# Designing a nanobody against a Methylacidimicrobium DUF4325 protein

The surface this nanobody covers is made of helices, a neighbouring strand and a little loop, where hydrophobic side chains lie among charged ones. It belongs to our target, a DUF4325 domain-containing protein from Methylacidimicrobium.

Target sequence: MTHEFFMKELFGCFLADGDQANAFRFNEVEAKTSLGSLIVFDFEGVTNMTESFSNALFGNLAEDHPFDLIDRVRFKNCSPLIRGFLVSAVSHGIERGKRLARSE

Starting nanobody: QVQLQESGGGLVQAGGSLRLSCAASGSILSILRMDWDRQAPGKQRELVATIIANGITNYADSVKGRFTISRDNAKNTVYLQMNSLKPEDTAVYYCNAKVFSPSDLMGEYWGQGTQVTVSS

Computed backbone of the complex, before any changes:
Amino acid sequence: MTHEFFMKELFGCFLADGDQANAFRFNEVEAKTSLGSLIVFDFEGVTNMTESFSNALFGNLAEDHPFDLIDRVRFKNCSPLIRGFLVSAVSHGIERGKRLARSE
Amino acid sequence: QVQLQESGGGLVQAGGSLRLSCAASGSILSILRMDWDRQAPGKQRELVATIIANGITNYADSVKGRFTISRDNAKNTVYLQMNSLKPEDTAVYYCNAKVFSPSDLMGEYWGQGTQVTVSS
Repeated sequence: MTHEFFMKELFGCFLADGDQANAFRFNEVEAKTSLGSLIVFDFEGVTNMTESFSNALFGNLAEDHPFDLIDRVRFKNCSPLIRGFLVSAVSHGIERGKRLARSE
Repeated sequence: QVQLQESGGGLVQAGGSLRLSCAASGSILSILRMDWDRQAPGKQRELVATIIANGITNYADSVKGRFTISRDNAKNTVYLQMNSLKPEDTAVYYCNAKVFSPSDLMGEYWGQGTQVTVSS
């Protein structure tokens, strides 16, 4: 099953609230990826994002569930600025996940 | 545009070794996952080895202990060291990558393959 999230409709054109992002990740995104769903994040009309938002949603998803992110998550209609935040958050999240697993 | 090119295949006797390379070129922001798959004639393609961006690896049971996947991030290149080769390892070996690129965020790309033939 594929679920599309229209980020402007959910959060507005400026994705800034990390607490909202964190709640959404847990309640909506991880709930669906854990069941094998494909997720599409559509950024049409989104003009900016903070590191707080991008890390809370995409960084933490990459940290906790890197294979789910790589295999099941896709991004649409991203400006160059949004792409930069996504690349940074996902890359750092994957690296953090390795470090946490080794520090038992 | 991202392109993958495999190399290092060839003919080798059982018990021998080969090292495959997969070089990624084009506009790449980061490589999230690289796989080696193989396909023998008349059979389905099977996953052989995986490496993700943080260095975690996984292997098919049939090659575990004999094959090692590694990568050189500076060269955008992934290697498959194949030791103790068996006739059953004979196949076309393909690399596959999931990458961030400017043109296709989370794009998936395949190489054209390199033949490995293991004689008994």

All structures and binding outcomes here are predicted rather than measured. Numbering is sequential along each chain, not by an antibody scheme. Every trial mutates the baseline, the best nanobody so far.

## Trial 1: G55W

Binder G55, in CDR2, has no consistent contact with the target. With G55W, is predicted binding tightened or loosened?

Result: Seemingly neither, so the baseline stays. The tryptophan lies against target G97, K98 and A101, but binder N54 loses its hydrogen bond and packing with target I94. Gain and loss may cancel.

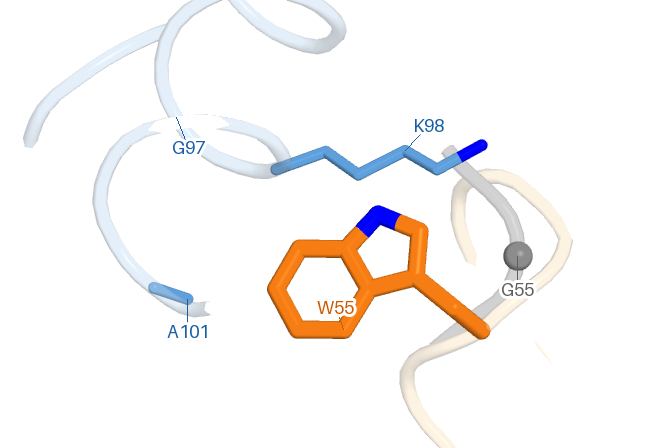
G55W beside target G97, K98 and A101, with the old side chain gray, the new one orange and target residues blue. These views use one predicted model apiece and draw its polar contacts as dashes; only those that persist from model to model count as bonds in the text.

## Trial 2: L29N/L32F

In the binder's CDR1, L29 grazes target V87 and L32 rests on target I70. Should L29N/L32F go into affinity maturation?

Result: No; it is predicted to undermine binding. No reliable placement emerges, so contacts cannot explain the loss, and either mutation could be responsible.

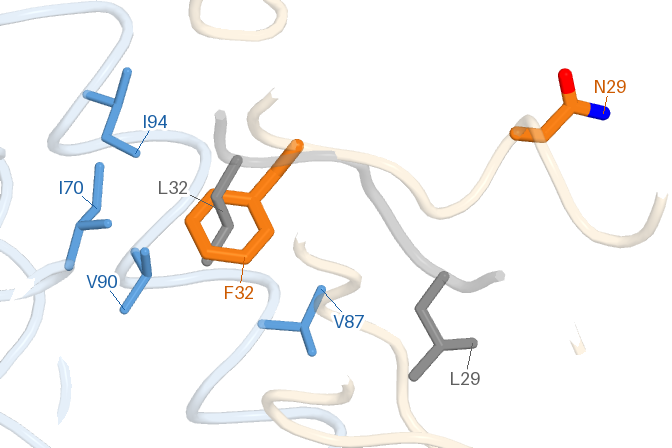
L29N/L32F with target I70, V87, V90 and I94.

## Trial 3: L32Y/F100H

Binder L32 meets target I70, while F100 in CDR3 covers target V87 and V90. What does L32Y/F100H do to predicted affinity?

Result: It reduces predicted affinity sharply, leaving the binding arrangement uncertain. Histidine may be too polar for the valines, or an aromatic ring may fit poorly at position 32.

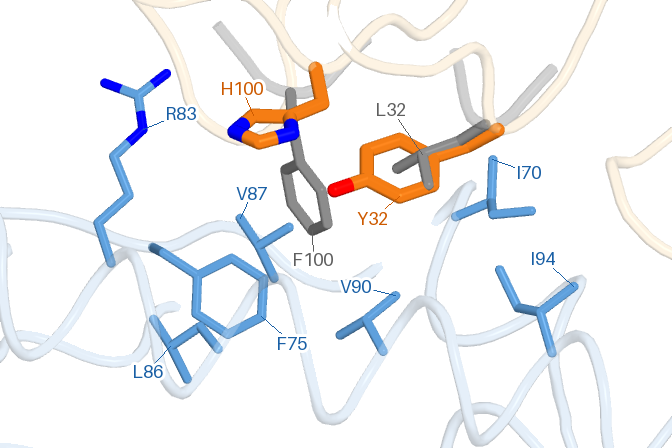
L32Y/F100H with target I70, F75, V87 and V90.

## Trial 4: R33P/G55A

Binder R33, in CDR1, lies against target I70 and forms a salt bridge with target D71. Binder G55 has no regular partner. How does R33P/G55A look for binding?

Result: Poor; predicted binding deteriorates greatly, and the complex cannot be modelled with confidence. Proline removes the charge and constrains the backbone, making it the likelier culprit, though the alanine is not tested alone.

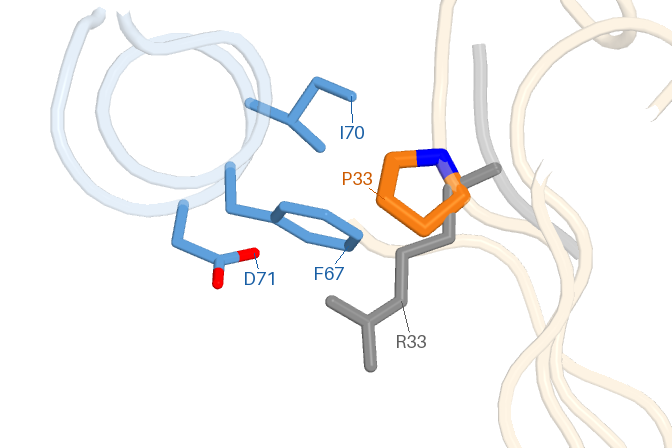
R33P laid onto the earlier design's pose, with target F67, I70 and D71.

## Trial 5: N54D

Binder N54, in CDR2, touches target I94 and K98. It hydrogen-bonds to the backbone of the former and, through its own backbone, to the latter. Does N54D tighten or loosen predicted binding?

Result: It loosens it, by the look of the prediction, which offers no dependable pose. Aspartate lacks asparagine's hydrogen-bond donor and brings negative charge near target E95; either could hurt.

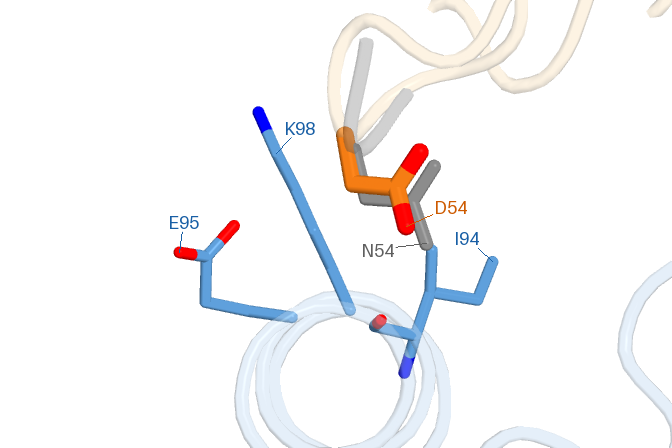
N54D laid onto the earlier design's pose, with target I94, E95 and K98.

## Trial 6: R33K

Binder R33 pairs its charge with target D71 and leans on target I70. Should R33K be carried forward?

Result: Yes; it is predicted to boost binding greatly, and it becomes the baseline. Lysine keeps the same packing and salt bridge, so the contacts do not explain the gain. Its smaller charged tip may simply fit better.

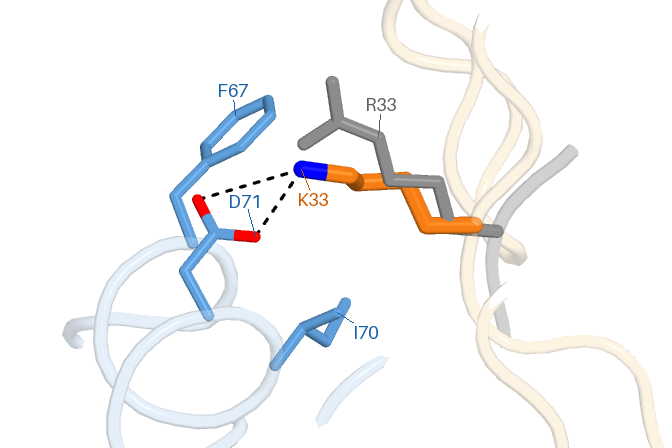
R33K with target F67, I70 and D71.

## Trial 7: L105R

Binder L105, in CDR3, nestles among target F75, R83 and L86. What does L105R do to expected affinity?

Result: Expected affinity falls steeply, and no convincing complex is found. Arginine probably puts a charge into a largely hydrophobic site, beside the already positive target R83.

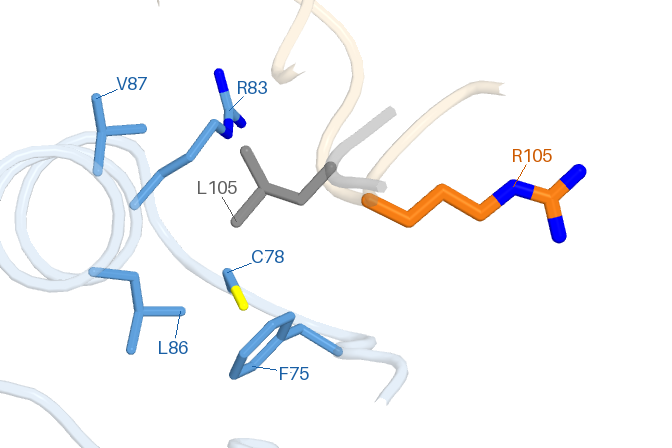
L105R with target F75, C78, R83, L86 and V87.

## Trial 8: I56T/K98R

Binder I56, in CDR2, touches target F67. The binder's own K98, in CDR3, contacts target I70, forms a salt bridge with target D71 and sits near the like-charged target R74. How does I56T/K98R look for binding?

Result: Promising: predicted binding improves, and both mutations join the baseline. Threonine still touches target F67. Arginine stays on target I70 and near R74 but loses the salt bridge. The contacts offer no clear reason for the gain, and neither mutation can take sole credit.

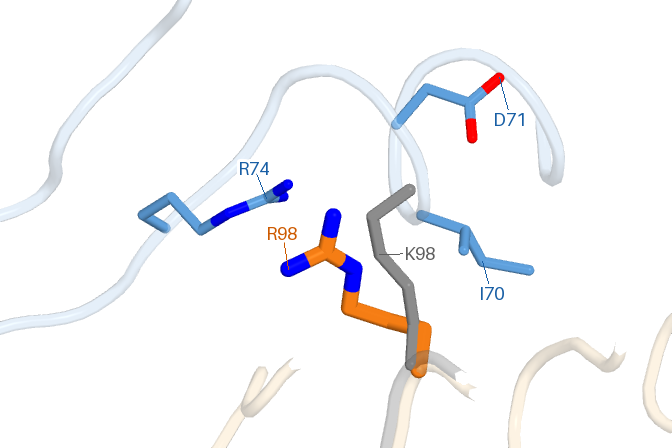
Binder K98R with target I70, D71 and R74.

## Trial 9: N54G/M106L

Binder N54 packs against target I94 and bonds to its backbone, while M106 in CDR3 spans target L69, I70 and F75. With N54G/M106L, is modelled binding tightened or loosened?

Result: Greatly loosened, in the prediction. Glycine loses the hydrogen bond and only brushes target I94, E95 and K98, while leucine retains just target F75. Either loss could matter.

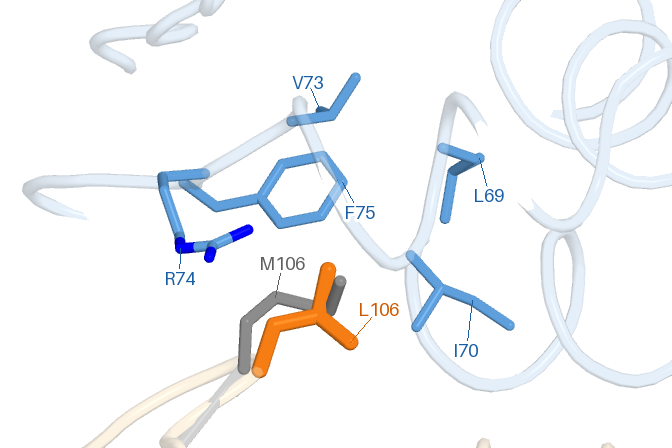
M106L with target L69, I70, V73, R74 and F75.

## Trial 10: S30K/N58K

Binder S30, in CDR1, just reaches target S91, and N58 in CDR2 has no stable contact. Does S30K/N58K belong in affinity maturation?

Result: Yes; it is predicted to strengthen binding, and the pair enters the baseline. Binder K30 now rests on target S91, and binder K58 on target F67. Lysine's longer reach may help at either position.

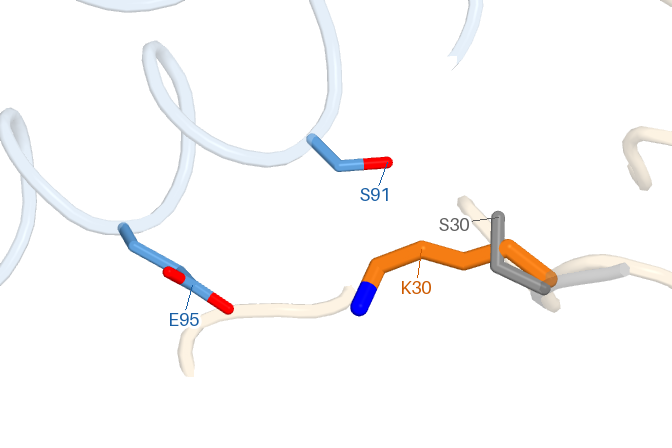
S30K with target S91 and E95.

## Trial 11: K33N/L105Y

Binder K33 touches target I70 and forms the salt bridge with target D71, while binder L105 sits against target F75 and R83. What does K33N/L105Y do to computed affinity?

Result: Computed affinity drops sharply. Asparagine keeps target I70 but loses the salt bridge. Tyrosine contacts target F75, C78 and R83, and the backbone of binder P102 gains a hydrogen bond to target R83. The lost charge pair may outweigh these additions, or tyrosine may fit awkwardly.

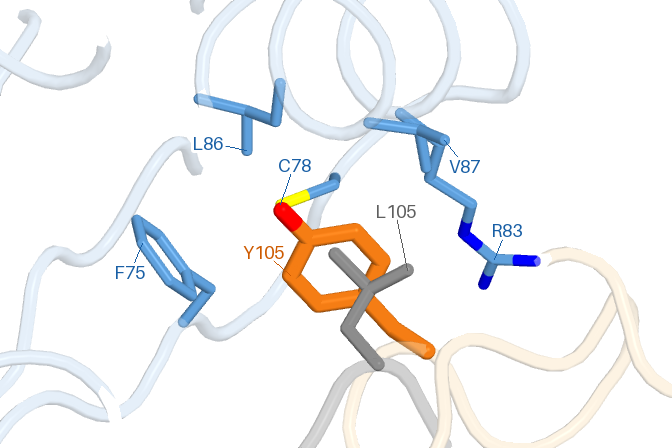
L105Y with target F75, C78, R83, L86 and V87.

## Trial 12: K30S/N54D

Binder K30 rests on target S91. Binder N54 touches target I94 and K98 and bonds to the I94 backbone. How does K30S/N54D look for binding?

Result: Poor; predicted binding deteriorates badly. Serine only skims target S91, aspartate keeps just target K98, and binder M106 loses contact with target R74. N54D is unfavorable alone, so it probably contributes here.

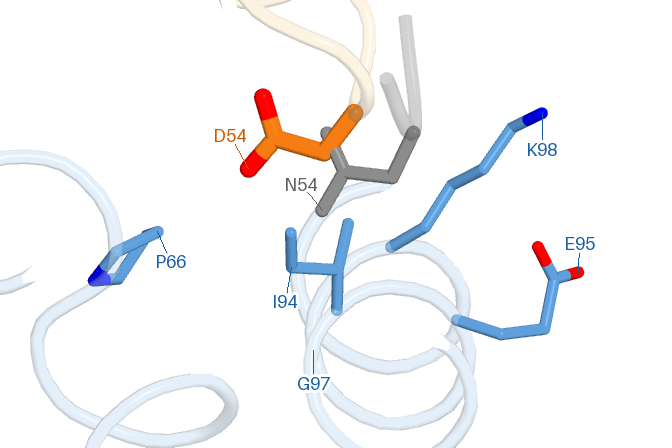
N54D with target P66, I94, E95, G97 and K98.

## Trial 13: L29G

Binder L29 makes only glancing contact with target V87. Does L29G tighten or loosen predicted binding?

Result: Seemingly neither, and the baseline keeps its leucine. Glycine has no lasting contact, and binder K30 leaves target S91. Meanwhile binder L32 gains target V90 and I94, and binder F100 gains target F75. The leucine appears dispensable, perhaps because other residues adjust.

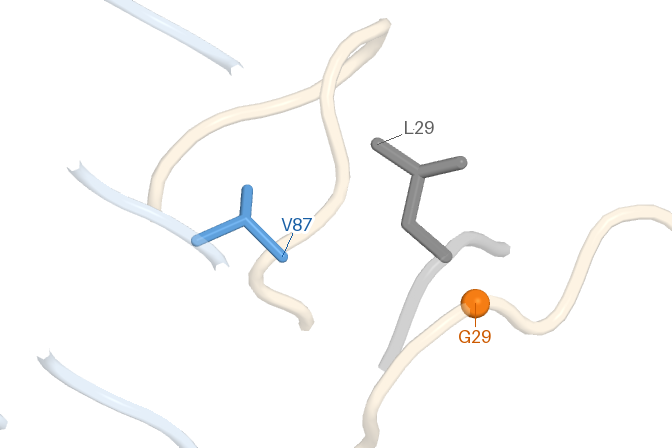
L29G with target V87.

## Trial 14: N54D/T56I

Binder N54 bonds to the backbone of target I94 and touches target I94 and K98, while binder T56 meets target F67. Should N54D/T56I be carried forward?

Result: No; it is predicted to undermine binding severely. Isoleucine contacts target F67 and K98, and binder P102 gains a backbone hydrogen bond to target R83. Aspartate, however, again holds only target K98, which points to the lost grip on target I94 as a likely contributor.

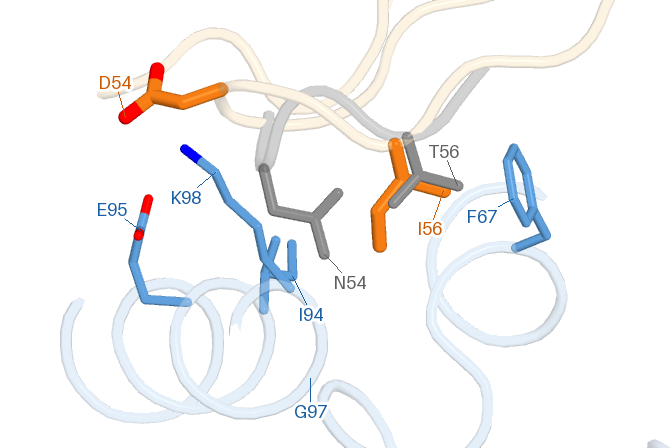
N54D/T56I with target F67, I94, E95, G97 and K98.

## Trial 15: I52A

Binder I52, in CDR2, fits against target P66, F67 and I70. What does I52A do to modelled affinity?

Result: It greatly reduces modelled affinity. Alanine reaches only target F67, and binder N54 loses its hydrogen bond to target I94. Binder K33 and T50 pick up contact with target F67, apparently without compensating. Isoleucine probably both fills this hydrophobic patch and positions the loop.

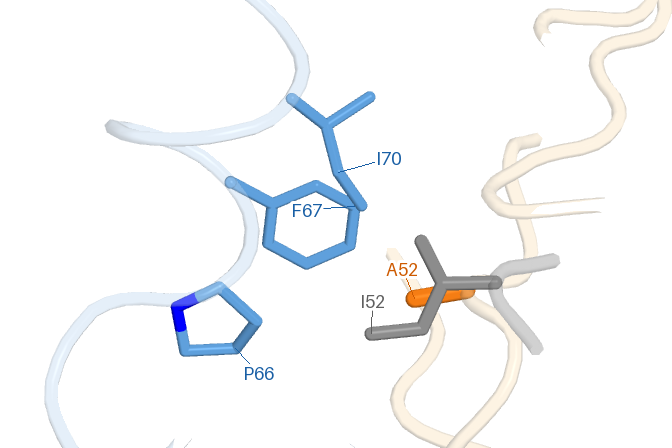
I52A with target P66, F67 and I70.

## Trial 16: R98W

Binder R98 lies against target I70 and the like-charged target R74. How does R98W look for binding?

Result: Unremarkable, with predicted binding about unchanged, so the baseline stays. Tryptophan touches the same residues without the charge, while binder M106 loses target R74. Any relief from repulsion may be offset by that loss.

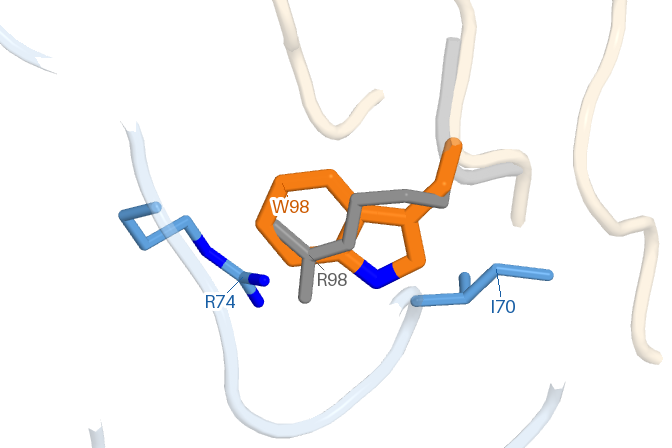
Binder R98W with target I70 and R74.

## The resulting design

The best design carries S30K/R33K/I56T/N58K/K98R, from trials 6, 8 and 10. It is predicted to bind far better than the starting nanobody, with a confidently modelled interface.

Final nanobody: QVQLQESGGGLVQAGGSLRLSCAASGSILKILKMDWDRQAPGKQRELVATIIANGTTKYADSVKGRFTISRDNAKNTVYLQMNSLKPEDTAVYYCNARVFSPSDLMGEYWGQGTQVTVSS

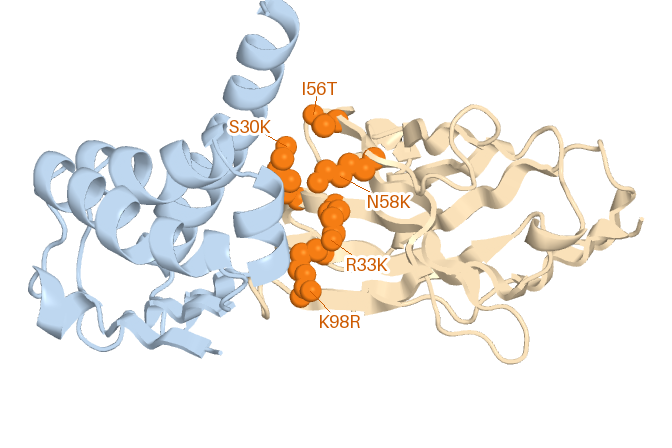
The whole final complex, with the target pale blue, the binder pale orange and side chains that differ from the start as orange spheres.

## What this target wants

The predictions favor a positive residue at binder position 33, facing target D71, with lysine well ahead of arginine. They favor isoleucine at 52 over target P66, F67 and I70, and asparagine at 54 to bond with the backbone of target I94. Leucine at 105 suits the site beside target F75 and R83.

Binder L32, F100 and M106 extend the hydrophobic cover over target L69, I70, F75, V87 and V90. They seem worth keeping, though each is changed only alongside another mutation. The predicted gains from I56T/K98R and S30K/N58K likewise belong to the pairs. There is latitude at binder positions 29, which accepts glycine, and 55 and 98, which accept tryptophan.

The predictions argue against aspartate at 54, alanine at 52 and arginine at 105. On the weaker evidence of paired mutations, they also discourage removing the charge at 33, placing an aromatic ring at 32 or 105, and using glycine at 54, histidine at 100 or leucine at 106.